Scientist: The target is a polymerase beta nucleotidyltransferase domain-containing protein from Methanomethylophilaceae.

Target sequence: MFTGKKKEIGMTLDELRGIVAPIASRYNVRRVYLFGSRARGDYTRDSDFDFFLVLDYDKVTLTELGSFMTELEEALGNRVDFAYDSATEAFKTRISEDMRLIYG

Starting minibinder: MTDHLSKAQRSRQALPVILQIIRMGLYAGDGEESARATVALIARLLAQHIKAERERERERERQQ

A model of the two together, with the target as the first chain:
Amino acid sequence: MFTGKKKEIGMTLDELRGIVAPIASRYNVRRVYLFGSRARGDYTRDSDFDFFLVLDYDKVTLTELGSFMTELEEALGNRVDFAYDSATEAFKTRISEDMRLIYG
Amino acid sequence: MTDHLSKAQRSRQALPVILQIIRMGLYAGDGEESARATVALIARLLAQHIKAERERERERERQQ
Repeated sequence: MFTGKKKEIGMTLDELRGIVAPIASRYNVRRVYLFGSRARGDYTRDSDFDFFLVLDYDKVTLTELGSFMTELEEALGNRVDFAYDSATEAFKTRISEDMRLIYG
Repeated sequence: MTDHLSKAQRSRQALPVILQIIRMGLYAGDGEESARATVALIARLLAQHIKAERERERERERQQ
């Protein structure tokens, strides 16, 4: 019989949205999706956060992306990897099955 | 906010992104198509970076 106490081992999607969306709103990104192991639910505590970004290429700078990545890593306590909407169609098709909208 | 960063600091913030784009290109798939997409993305972001730096310089000149 379970003790009835639920121990939060991983972050819920709503908790992730609550952290990421306010940060993303300050940068020149149009949409942020979660993909990979954290979107599928087969992650470990040490798994990276994988985000797919739809950028505003007319405004975004490399400096802003670096600051965005760092701020997310600090807020989430783990490494953050970005993939971009310029990726190959094969890659985009592969991740589209597990993508979850976070911001935008 | 990156408004108050020096030119050197802006370059330091850009480098990890470039390295991560290269690393992700290696993992997203093997082959020429993935490599071409990676190079194209880097080129596009560098062009925007240079454009932004030129605009900062023009604004400084207008303030003089």

All structures and binding effects here are computed predictions, with nothing measured in an assay.

What does Ala28Leu do in the binder's first helix?

Colleague: It is expected to make little difference, so the starting sequence remains the working design. Alanine and leucine both rest against target Phe91, and the extra bulk finds no new partner.

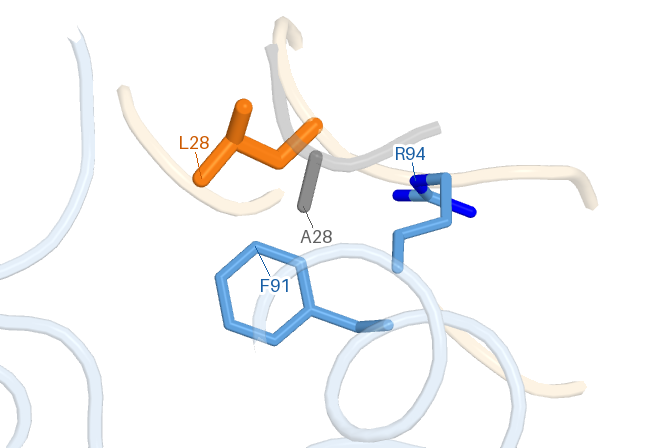
Ala28Leu beside target Phe91 and Arg94, with the old side chain gray, the new one orange and target residues blue. Each close-up shows one of several predicted models, with close polar atoms joined by dashes; only those that persist from model to model count as bonds in the text.

Scientist: What about Met1Pro, in the binder's opening loop?

Colleague: That swap is expected to help, and this candidate becomes the working design. Methionine has no stable partner, whereas proline lies against target Tyr27, a common pairing of rings. Binder Gln13 also gains a hydrogen bond to target Thr70.

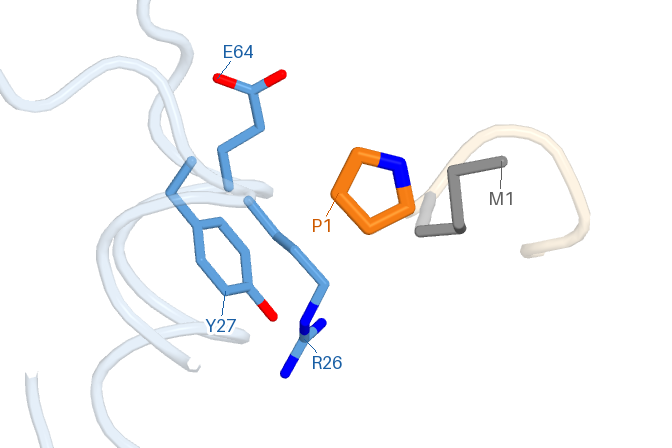
Met1Pro with target Arg26, Tyr27 and Glu64.

Scientist: And Glu33His, in the second helix?

Colleague: It is expected to hurt badly. Glutamate sits against target Thr88, which histidine only grazes. Binder Gln20 and Leu41 gain contacts, but Gln13 loses those with target Gly66 and Thr70, so the cost may involve a wider shift.

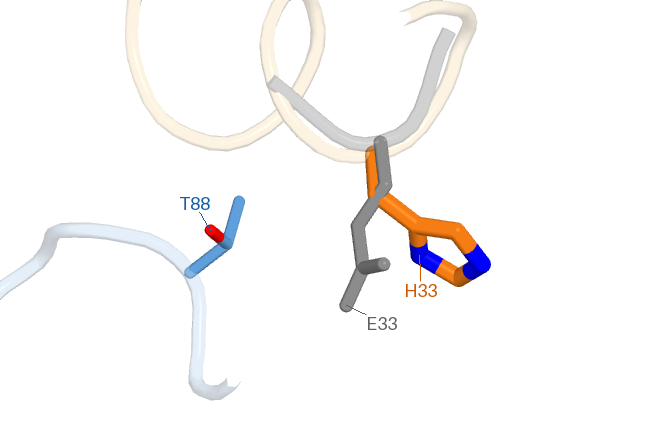
Glu33His with target Thr88.

Scientist: How does Asp30Ile fare, in the loop between the binder's helices?

Colleague: This should hurt severely. Aspartate hydrogen-bonds to target Thr88 and forms a salt bridge with Arg94. Isoleucine's side chain can do neither, which may explain why the candidate has no reliably predicted placement.

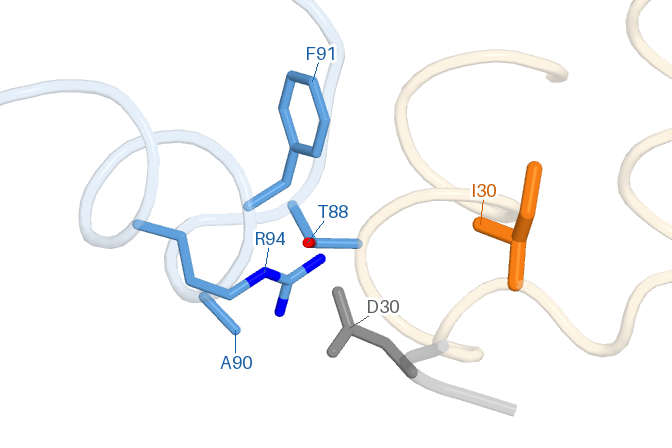
Asp30Ile overlaid on the earlier design's pose, with target Thr88, Ala90, Phe91 and Arg94.

Scientist: What happens with Val17Gln, in the first helix?

Colleague: Predicted binding suffers greatly. Valine nestles against target Leu62 and Leu65. Glutamine keeps Leu65 and hydrogen-bonds to Tyr84, but gives up Leu62, while binder Gln13 and His49 also lose contacts. The new bond apparently cannot replace the hydrophobic fit.

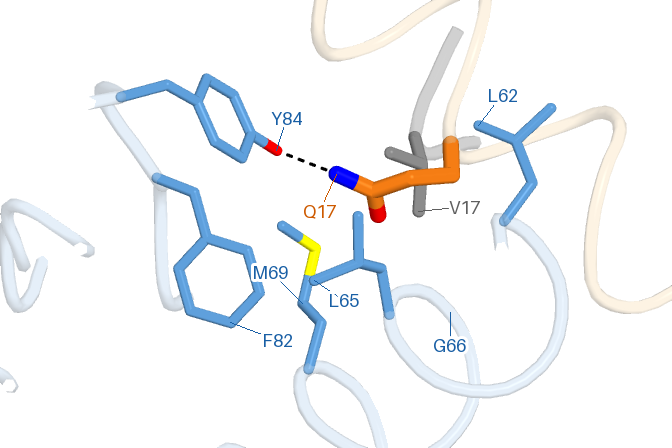
Val17Gln among target Leu62, Leu65 and Tyr84.

Scientist: Back in the connecting loop, what about Asp30Trp?

Colleague: It is expected to hurt a great deal. Tryptophan cannot reproduce aspartate's combined hold on target Thr88 and Arg94, and the binder's position becomes uncertain. Taken with isoleucine, this suggests the site prefers something small and acidic.

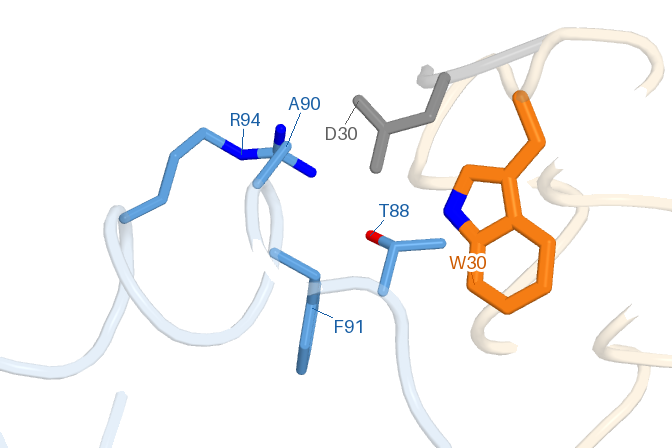
Asp30Trp overlaid on the earlier design's pose, with target Thr88, Ala90, Phe91 and Arg94.

Scientist: And Val17Trp, in the first helix?

Colleague: That is also predicted to hurt sharply, with no convincing docked arrangement. Tryptophan is hydrophobic, but probably too large for valine's place against target Leu62 and Leu65. Both size and polarity seem to matter here.

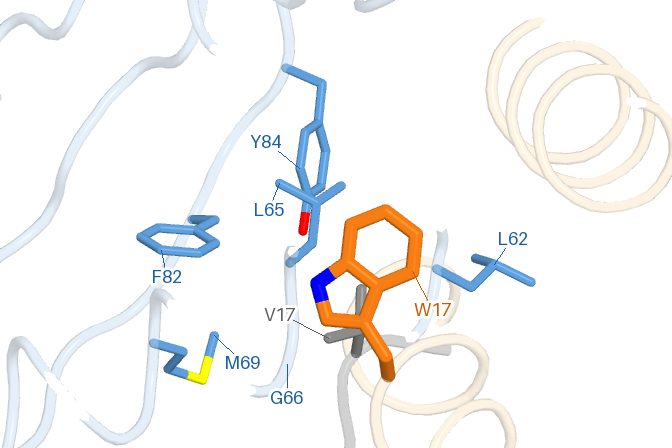
Val17Trp among target Leu62, Leu65, Met69 and Tyr84.

Scientist: What does Leu41Pro do in the second helix?

Colleague: Expect it to hurt heavily. Leucine lies against target Tyr57 and Tyr84, while the proline candidate yields no dependable complex. Proline has less reach and disrupts helices, so either packing or folding could be responsible.

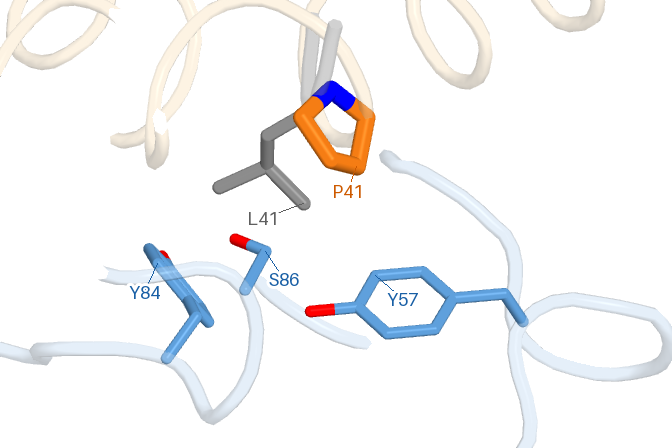
Leu41Pro with target Tyr57, Tyr84 and Ser86.

Scientist: Further along that helix, how about Leu46Arg?

Colleague: It should hurt substantially. Leucine touches target Leu62, and with arginine the binder cannot be placed with confidence. A charge beside that nonpolar side chain is plausibly costly.

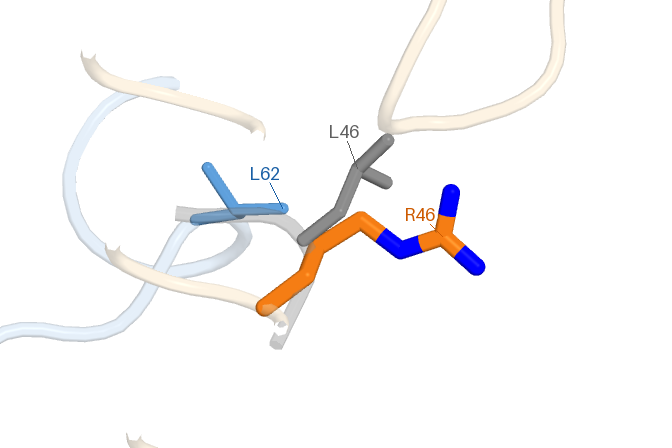
Leu46Arg with target Leu62.

Scientist: What about Ala14Arg, in the first helix?

Colleague: This swap is expected to hurt badly too. Alanine fits against target Leu62, whereas arginine leaves the docking unresolved. There is probably little room for a long, charged side chain.

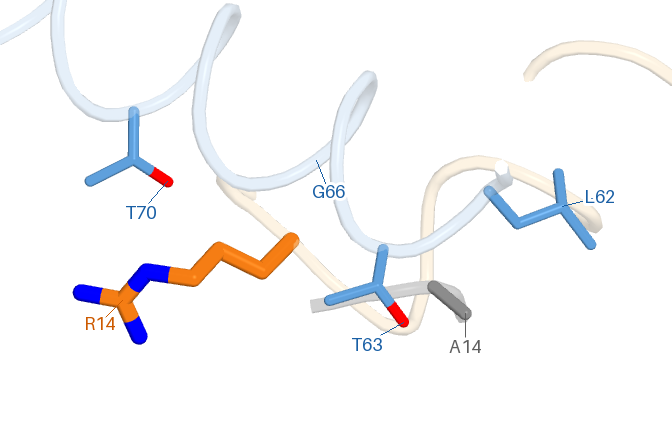
Ala14Arg overlaid on the earlier design's pose, with target Leu62, Thr63, Gly66 and Thr70.

Scientist: And Ala37Glu, in the second helix?

Colleague: It is predicted to neither help nor hurt, so alanine stays. Alanine just brushes target Ser86 and Thr88. Glutamate makes fuller contact with Thr88, without evident benefit.

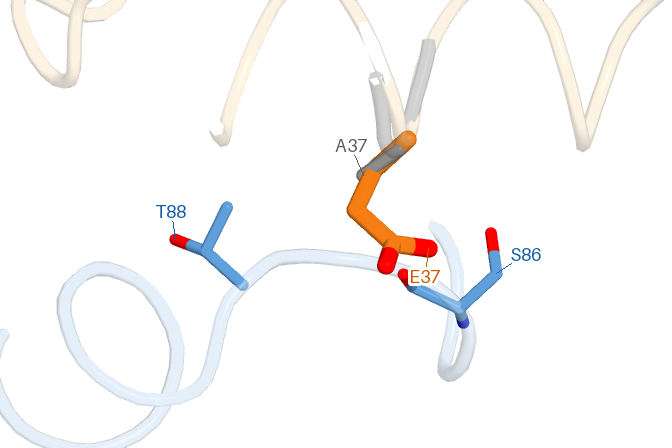
Ala37Glu with target Ser86 and Thr88.

Scientist: How does Pro1Phe fare at the binder's tip?

Colleague: It is expected to hurt, so proline stays. Phenylalanine only skims target Arg26 and Tyr27, where proline rests steadily on Tyr27. Since methionine also finds no hold, shape seems more important than hydrophobic bulk.

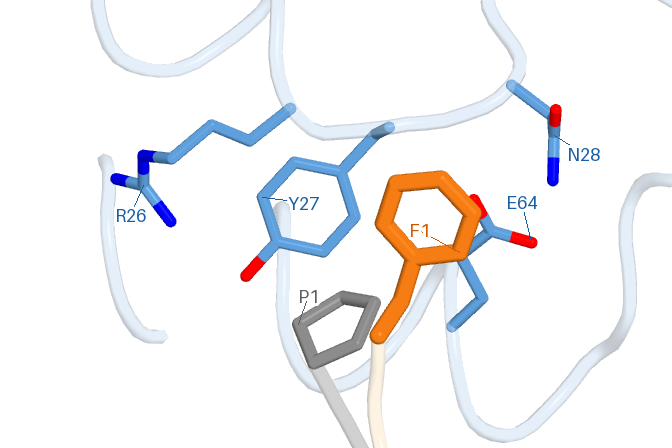
Pro1Phe with target Arg26, Tyr27, Asn28 and Glu64.

Scientist: In the same loop, what about Leu5Ser?

Colleague: That should hurt. Leucine makes only glancing contact with target Thr63 and Ser67, and serine makes none that lasts. Binder Gln20 gains contacts, but Pro1 lets go of target Tyr27, and binder Thr2 leaves target Thr63 and Glu64. Leucine may therefore help position the loop.

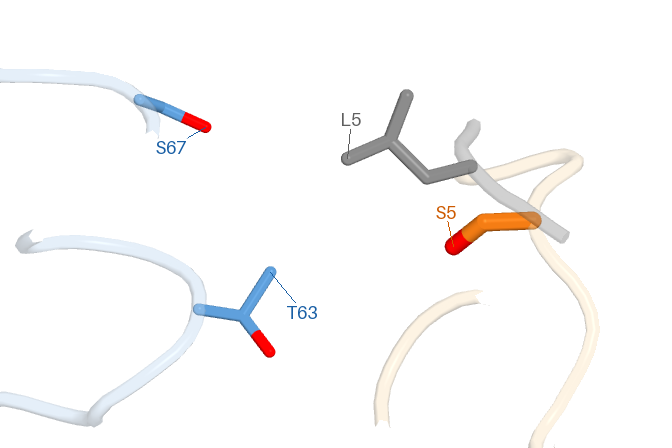
Leu5Ser with target Thr63 and Ser67.

Scientist: What happens with His49Val, in the second helix?

Colleague: The prediction is that it hurts greatly. Both side chains touch target Leu62, so the local contacts don't explain it. Binder Gln20 gains target Met69 while binder Gln13 loses target Gly66 and Thr70, possibly reflecting a changed seating.

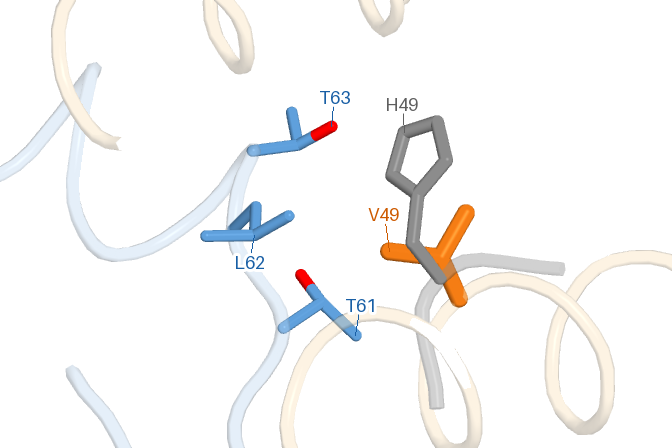
His49Val with target Thr61, Leu62 and Thr63.

Scientist: And Gln13Leu, in the first helix?

Colleague: It is expected to help, and joins Pro1 in the working design. Glutamine contacts target Thr63 and Gly66 and hydrogen-bonds to Thr70 and the Ser67 backbone. Leucine gives up those bonds and lies across Thr63, Gly66 and Ser67, while binder Gln20 gains target Met69. Glycine leaves a shallow spot on the target helix, which a nonpolar side chain may cover more favorably.

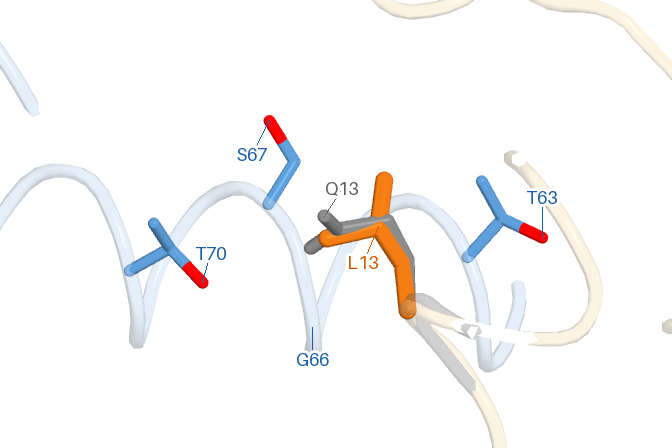
Gln13Leu with target Thr63, Gly66, Ser67 and Thr70.

Scientist: One turn along, what does Pro16Arg do?

Colleague: This should help as well, and it is carried forward. Proline has no lasting target contact. Arginine reaches target Met69, hydrogen-bonds to Thr70 and forms a salt bridge with Glu73. Binder Gln48 also gains a hydrogen bond to the target's Tyr57 backbone. The new contacts probably contribute, and removing proline may steady the helix.

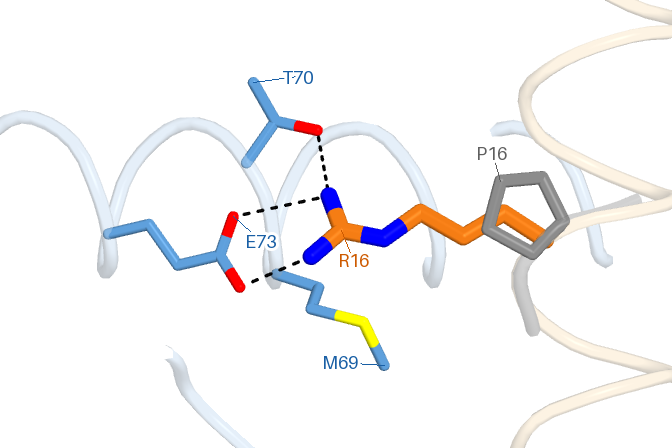
Pro16Arg with target Met69, Thr70 and Glu73.

Scientist: How about Ala47Lys, in the second helix?

Colleague: No appreciable change is expected, and the swap is not kept. Neither side chain steadily engages the target.

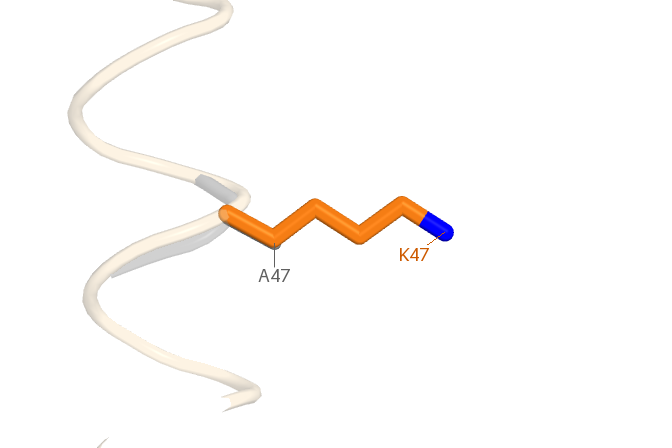
Ala47Lys, with no target residue near enough to draw.

Scientist: Which candidate comes out best overall?

Colleague: The one combining Met1Pro, Gln13Leu and Pro16Arg, which is predicted to bind far better than the start.

Its sequence is: PTDHLSKAQRSRLALRVILQIIRMGLYAGDGEESARATVALIARLLAQHIKAERERERERERQQ

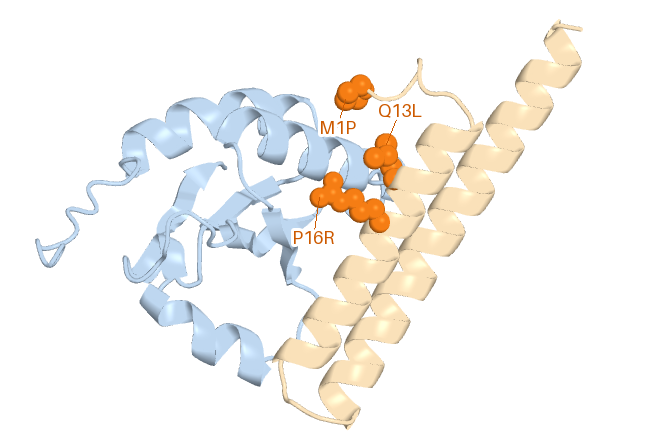
The final complex, with the target pale blue, the binder pale orange and the side chains changed by Met1Pro, Gln13Leu and Pro16Arg as orange spheres.

Scientist: So what does this target want from a binder?

Colleague: The predictions favor a closely fitted nonpolar center. Target Leu62 and Leu65 are covered by binder Ala14, Val17, Ile18 and Leu45, with small side chains apparently preferred at 14 and 17. Binder Leu41 meets target Tyr57 and Tyr84, and leucine at 13 suits the surface around target Gly66. Binder Leu46 and His49 are worth retaining nearby.

Around that center, they favor complementary charges: binder Arg16 opposite target Glu73, and binder Asp30 opposite target Arg94. They also favor binder Glu33 against target Thr88, and Pro1 against target Tyr27, perhaps supported by binder Leu5.

They argue against bulky or polar replacements in the center, proline inside the contacting helices, and hydrophobic replacements for Asp30. An added hydrogen bond or contact does not by itself improve predicted binding, especially when existing packing is lost.